Designing a minibinder against a PRC-barrel domain

A methionine on a strand of the target lies amid the site considered here, with greasy side chains, loops and a few charged residues around it. The target is a PRC-barrel domain-containing protein from a Candidatus Saccharibacteria bacterium, and the binder is a three-helix protein of 64 residues. All structures and binding outcomes described here come from computational prediction, not experiment.

Target sequence: MLLPIKRLLDAPIMSLQTGAELARTTSPIVDPRKMTIVAFYVEGKLLEASPSVLHVIDIRELSDIGMIIDDSDKLMSTDGLVRLQEVIGYDFEPIGVQVVDEQNHKYGKVSDYAIDPESYTIQQIYTEQSLIKSLSNVSNVIHRSQIISVTNEKIVVKSPTVPAEEVEATNLSRAFVNPFRTKPQQETMEK

Starting binder: MSEREKEFNRRARELSELVEKGSISLEELKEKFEELRKIVGDDEKLRNMAEMLFRYFEREIKKR

Folding the sequences together gives this model.
């Protein structure tokens, strides 16, 4: 089941060692190169570091009601976390990023996104327009496989009307869409 | 920390050790969590924490 990121904000973080709530999440840290959450910023009254972070590798359980970690030593400053500091340095926040297609037609701005709770990968992106259409609340849902490129300024996607599935018998463009794709979008859609 | 919270923490630690050792069945886990629910009563925070622990331990047992 995918988890919307908004359900993971202000989420309690529980110690497995003590059963106590140690902190709550404030915002995710997303690596735009992989579209994956690598850590969360956290806040708690007993935390001395500011900012404090929780690396996703230290999360024992992620659910719709909170998170479990071993103990408080997993909530730390960014000091010495060289790879995390690199990701923070991209200064990437998916919410509010403009979504366009390959012809630079605008599809709205990211209003929410959903992750796979086992891999922390962003699997779906929701634009502003996806909540305006009463007939389909998910009509502007962009799947990870439709994403061509990501920058701080925009997310470039395939057109929503692109045929997505391969067909063995009739495979003009689909012969180039081998099911073992090397990136999140179909090669026949890339310029 | 309240006495209820201290008792919850103690039981959570004990269950964690039993699950880690493989010394508890799913049926026994459910029994322990029924006891834990009585201890937490109507404390919403502790109820949520108990629910998270149950989901986690249940998964850990089923992996075996």
């Amino acid at each position: 089941m995918l988890l919307p990121i908004k359900r993971l904000l202000d989420a309690p973080i529980m110690s497995l060692q003590t059963g106590a709530e140690l902190a709550r999440t404030t915002s995710p840290i997303v690596d735009p190169r992989k579209m994956t959450i690598v850590a969360f910023y956290v806040e708690g009254k007993l935390l001395e570091a500011s900012p404090s972070v929780l690396h996703v590798i230290d999360i024992r359980e992620l659910s719709d009601i909170g998170m479990i970690i071993d103990d408080s030593d997993k909530l730390m400053s960014t000091d010495g976390l060289v790879r995390l500091q690199e990701v923070i340095g991209y200064d990437f926040e998916p919410i509010g990023v403009q979504v366009v297609d390959e012809q630079n037609h605008k599809y709205g701005k990211v209003s929410d996104y959903a992750i796979d709770p086992e891999s922390y990968t962003i699997q779906q992106i929701y634009t502003e327009q996806s909540l305006i259409k009463s007939l389909s609340n998910v009509s502007n849902v962009i799947h990870r496989s439709q994403i061509i490129s990501v920058t701080n300024e925009k997310i470039v996607v395939k057109s929503p009307t692109v045929p997505a599935e391969e067909v063995e018998a009739t495979n003009l463009s689909r012969a180039f869409v081998n099911p073992f794709r090397t990136k999140p979008q179909q090669e026949t859609m890339e310029k | 920390m309240s006495e209820r919270e201290k008792e919850f923490n103690r039981r959570a630690r004990e269950l964690s050790e039993l699950v880690e050792k493989g010394s508890i069945s799913l049926e026994e886990l459910k029994e322990k969590f029924e006891e834990l629910r009585k201890i937490v009563g109507d404390d919403e925070k502790l109820r949520n924490m108990a629910e998270m622990l149950f989901r986690y331990f249940e998964r850990e047992i089923k992996k075996r």

That methionine is M14, and the binder initially surrounds it with F8 from helix 1 and M49, M52 and L53 from helix 3. Substitutions are always in the binder. Each mutant is made from the reference, the best design so far, and compared with it.

The first mutant has R to Y at position 13 and R to V at position 55. R13 grazes the target's Q17, while R55 forms a salt bridge with its D64 and lies against I65. Under this variant, interaction with the target is predicted to be disfavoured. No reliable bound arrangement emerges, so there are no new contacts to read. Valine cannot make the salt bridge, but either substitution could be responsible.

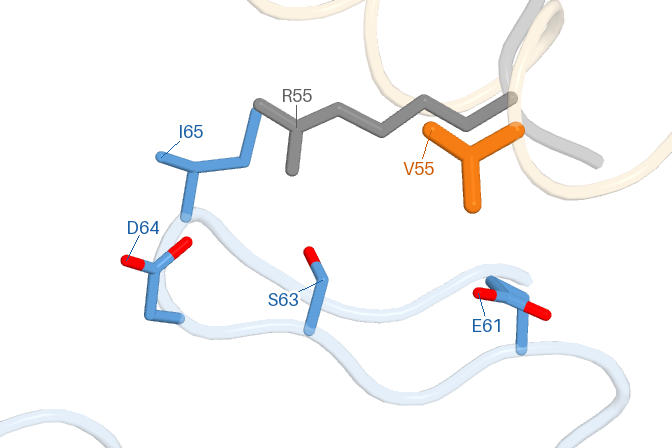
R to V at position 55 beside target E61, S63, D64 and I65, with the old side chain gray, the new one orange and the target's residues blue. The close-ups each come from a single predicted structure, whose polar contacts are dashed; the discussion ignores those that don't recur across predictions.

Next come M to L at position 49 and E to I at position 60, both in helix 3. M49 rests on the target's M14 and G19, and position 60 has no consistent contact. With both made, the binder is expected to bind better, and this mutant becomes the reference. L49 keeps M14 and touches the target's E21 instead of G19, while I60 stays off the interface. Leucine may offer a less flexible greasy surface, though the pair cannot be separated.

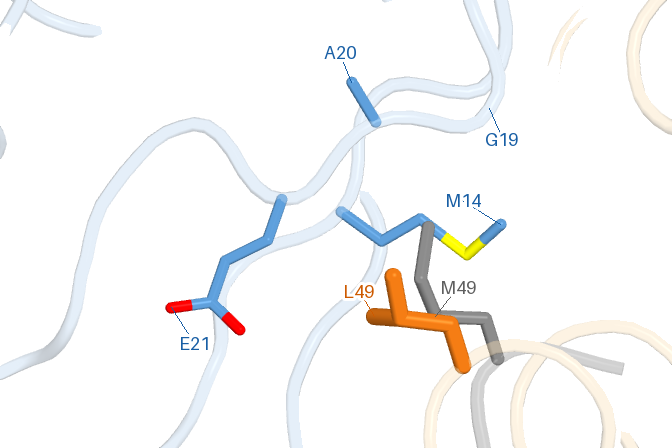
M to L at position 49, near target M14, G19, A20 and E21.

R to H at position 55 alters only the arginine that engages the target's D64 and I65. In its presence, predicted binding appears diminished. H55 holds neither contact, although the binder's M52 picks up M14. Histidine is shorter and mostly uncharged, so arginine's reach and charge probably both matter.

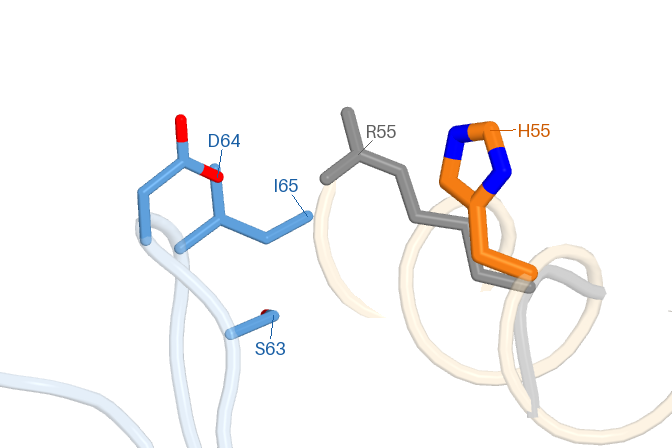
R to H at position 55, near target S63, D64 and I65.

N to Q at position 9 lengthens a helix 1 side chain that currently touches T18 and A20 in a target loop. Under this variant, the modelled interaction is strongly favoured, and the mutant becomes the reference. Q9 touches only A20. The gain belongs to this one substitution, yet the contacts do not explain it. Glutamine's greater preference for helices may contribute.

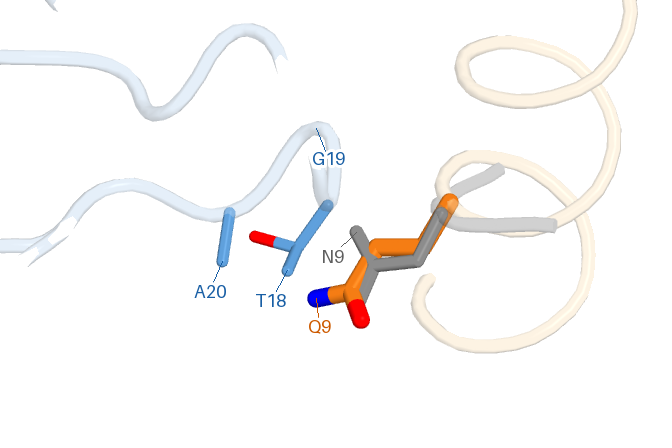
N to Q at position 9, near target T18, G19 and A20.

Another mutant combines R to E at position 13, E to K at position 51 and F to Y at position 57. The old residues rest on the target's Q17 and T18, its I65 and its L16, respectively. If these are made, the binder is predicted to bind much worse. K51 and Y57 keep their partners, but E13 only skims the loop. The binder's F8 gains G19, and its M52 loses I68. A looser hold on the loop is one possible cause among several.

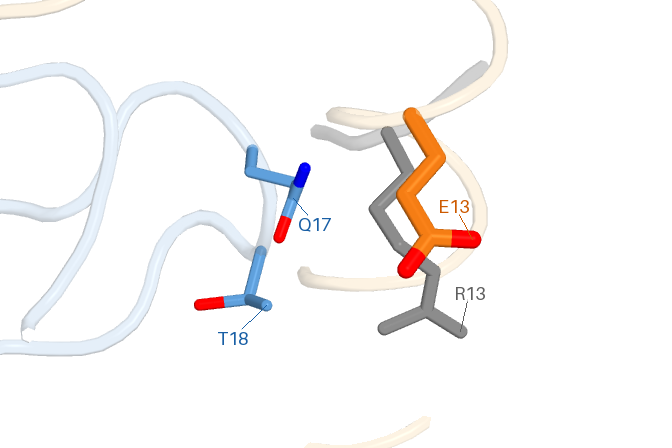
R to E at position 13, near target Q17 and T18.

Now take S to V at position 16, N to T at position 48 and F to L at position 57. The binder's S16 brushes the target's L16, N48 hydrogen-bonds to the backbone of I65, and F57 leans on L16. With all three present, computed binding appears enhanced, and this becomes the reference. V16 packs against the target's L16, while L57 leaves it. T48 only brushes P12 and I65, and the binder's M52 gains P12. The new greasy contacts may outweigh those lost, but no substitution can be credited alone.

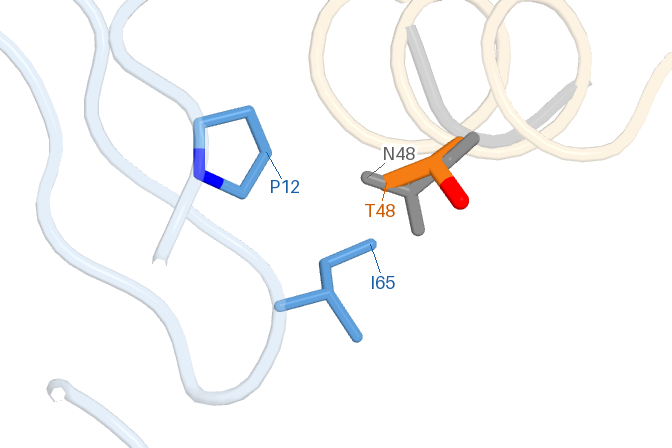
N to T at position 48, near target P12 and I65.

K to R at position 21, E to A at position 31 and K to R at position 62 affect one residue in each helix, none in steady contact with the target. Under this variant, the interaction is predicted to be essentially unaffected, and the reference stands. The replacements also stay clear of the target, which probably explains the result.

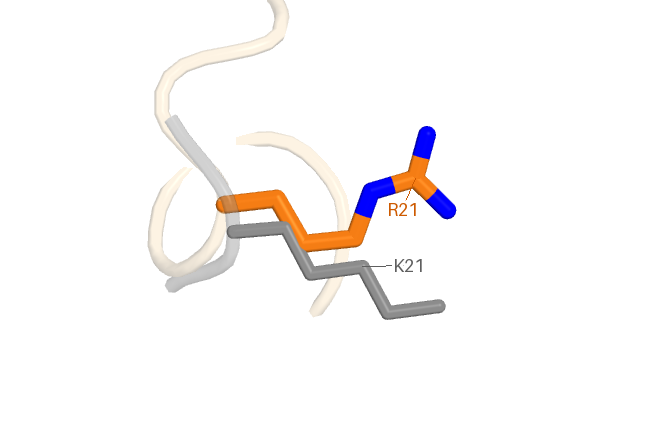
K to R at position 21, with no target residue close enough to draw.

S to T at position 25, in a loop, comes with E to N at position 35, in helix 2. Neither old residue holds on to the target. If both are made, the binder is expected to bind about equally well, and neither is kept. T25 and N35 find no partner either, so these positions seem tolerant of such polar exchanges.

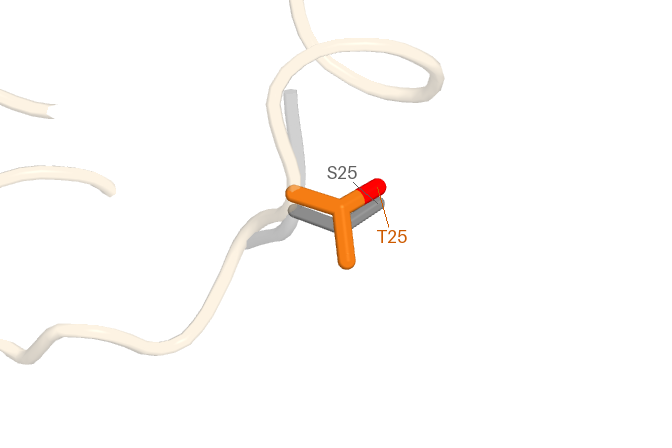
S to T at position 25, with no target residue close enough to draw.

Consider A to W at position 12, M to Q at position 52 and R to Y at position 55. A12 skims the target's G19, M52 spreads over P12 and I65 through I68, and R55 engages D64 and I65. In their presence, predicted binding appears greatly diminished. W12 reaches M14, L16 and G19 and hydrogen-bonds to the L16 backbone. Q52 bonds to the G66 backbone but gives up P12 and M67, and Y55 merely grazes E61. The binder's F8, R13 and L49 each lose a contact too. The new hydrogen bonds apparently cannot repay the lost packing and salt bridge.

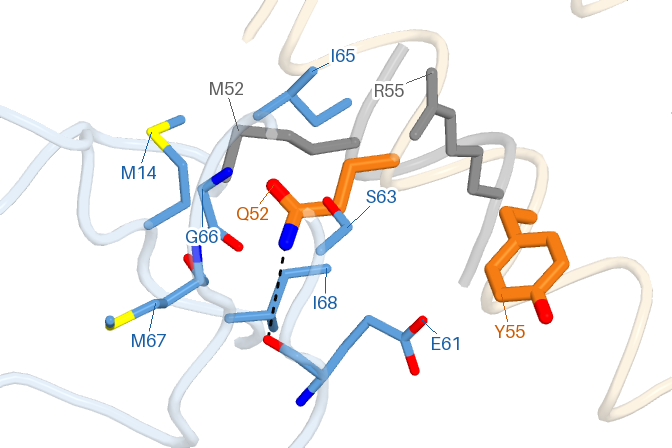
M to Q at position 52 and R to Y at position 55, near target M14, E61, S63 and I65 through I68.

L to E at position 49 replaces the leucine resting on the target's M14 and E21. Under this variant, the modelled interaction is strongly disfavoured. E49 still touches M14 and hydrogen-bonds to the E21 backbone, but it brings two negative charges close together. The binder's F8 moves from M14 to G19, R13 loses T18, and M52 loses P12. Repulsion and a polar group beside methionine are both plausible costs.

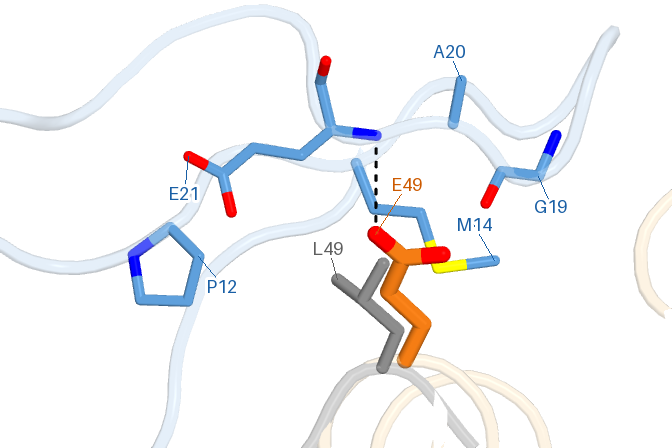
L to E at position 49, near target P12, M14, G19, A20 and E21.

L to Y at position 49 puts an uncharged ring in place of that same leucine. If it is made, the binder is predicted to bind much worse. Y49 keeps both partners and adds a hydrogen bond to E21, and the binder's Y56 packs against R60. However, F8 loses the target's M14, Q9 loses A20, and M52 loses M67. Charge therefore cannot be the only concern here, and the ring's bulk may unsettle its neighbours.

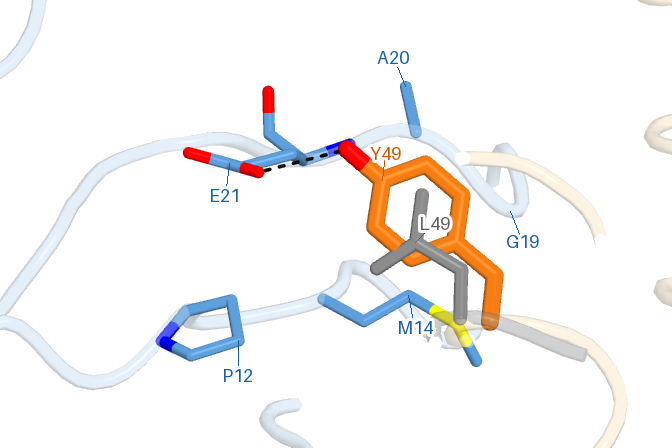
L to Y at position 49, near target P12, M14, G19, A20 and E21.

E to A at position 31 now appears alone, at a helix 2 site with no lasting target contact. In its presence, computed binding appears unaffected, and the reference is retained. A31 makes no contact either, suggesting that this charge contributes little.

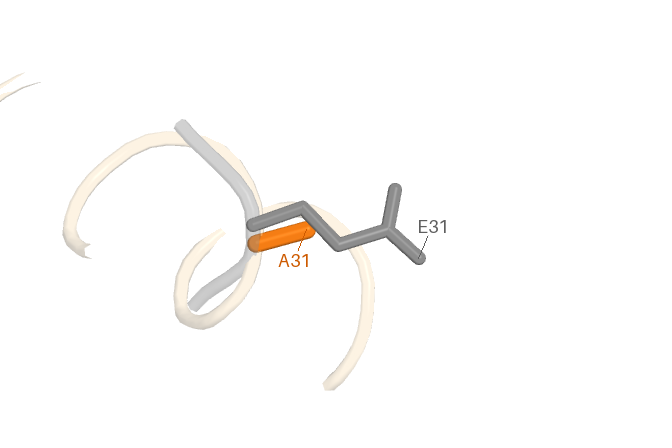
E to A at position 31, with no target residue close enough to draw.

The next mutant carries E to N at position 20, L to F at position 53 and R to L at position 59. The binder's E20 grazes the target's L16, L53 sits on M14, and R59 forms a salt bridge with E61. Under this variant, interaction is predicted to be strongly disfavoured. N20 loses touch, F53 spans M14 and L16, and L59 only brushes E61. The binder's V16 loses L16, R13 loses Q17, and Y56 loses its hydrogen bond to R60. Crowding by the ring and the missing salt bridge could each contribute.

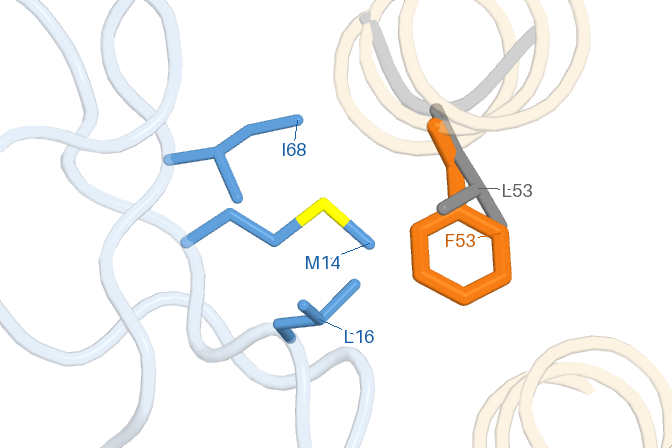
L to F at position 53, near target M14, L16 and I68.

L to Q at position 49 and L to V at position 53 change two leucines on the target's M14, the first of which also touches E21. If both are made, the binder is expected to bind much worse. Both replacements still reach M14, but Q49 trades E21 for a hydrogen bond to the G19 backbone, and the binder's M52 loses P12. A polar amide and a shorter valine probably cover the methionine less well, though their shares are unknown.

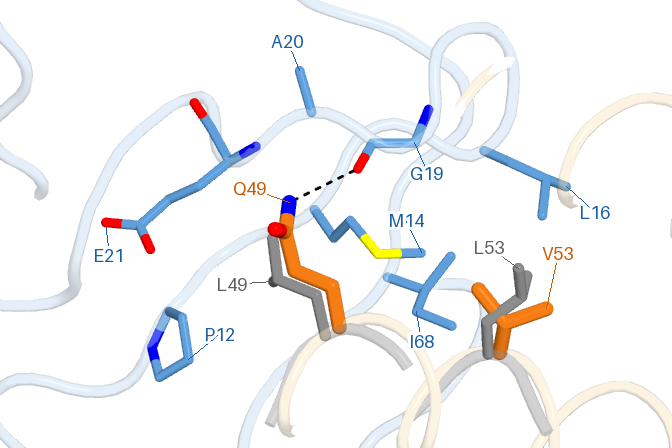
L to Q at position 49 and L to V at position 53, near target P12, M14, L16, G19, A20, E21 and I68.

M to P at position 1 changes the binder's tip, which has no regular contact with the target. In its presence, predicted binding appears unaffected, and it is not carried forward. The proline is likewise off the interface, where it probably disturbs little.

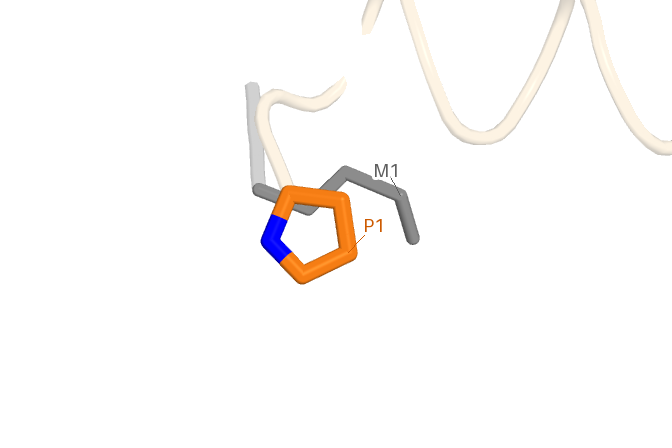
M to P at position 1, with no target residue close enough to draw.

R to Y at position 13 returns with K to E at position 45 and E to S at position 51. R13 lies on the target's Q17 and T18, K45 on E21, and E51 on I65. Under this variant, the modelled interaction is strongly disfavoured. Y13 and S51 only skim Q17 and I65, E45 sets a negative charge beside E21, and the binder's F8 gains G19. Repulsion and thinner packing are likely, but inseparable, causes.

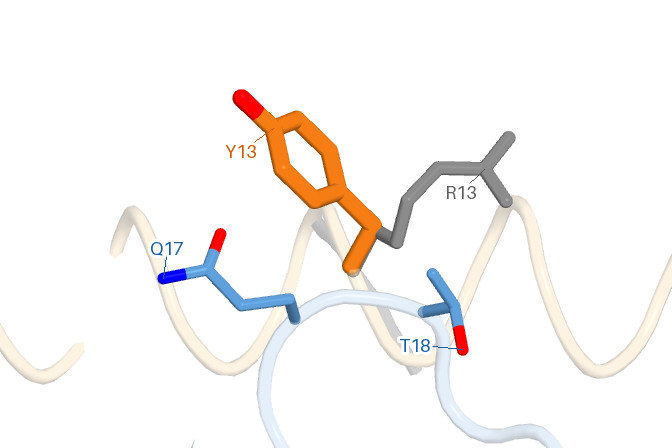
R to Y at position 13, near target Q17 and T18.

The best design overall is the reference reached with the sixth mutant. It carries Q9, V16, T48, L49, L57 and I60, has a confidently modelled interface, and is predicted to bind far better than the start.

Final binder: MSEREKEFQRRARELVELVEKGSISLEELKEKFEELRKIVGDDEKLRTLAEMLFRYLERIIKKR

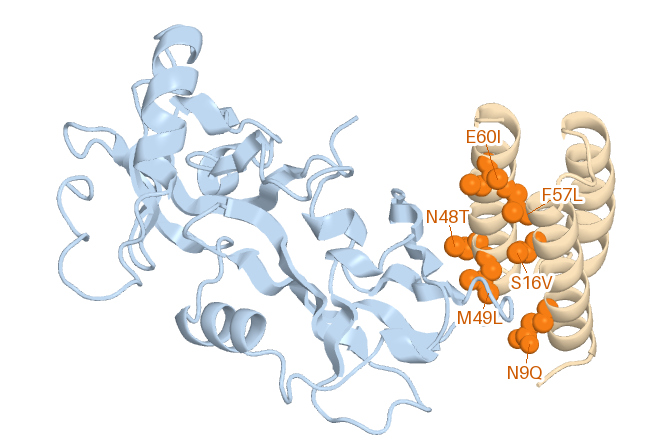
The whole final complex, with the target pale blue, the binder pale orange and the side chains that differ from the start as orange spheres.

The predictions favour a greasy centre: binder F8, L49 and L53 on the target's M14, V16 on its L16, and M52 across P12 and I65 through I68. At position 49 they prefer a medium-sized nonpolar side chain, and disfavour acid or an aromatic ring even when these add a hydrogen bond.

Around that centre, they favour glutamine over asparagine at position 9 and arginine at position 55, facing the target's D64. Binder R13 on the loop, K45 by E21, E51 on I65 and R59 paired with E61 also seem worth keeping, though these, like M52 and L53, are only changed in combination. Binder Y56 bridges the target's L16, R60, E61 and I68 but is never varied. The predictions argue against negative charge near the target's E21, bulk that displaces the packing on M14, and removing the salt bridges, while the changes tried at the binder's tip and in helix 2 offer no gain.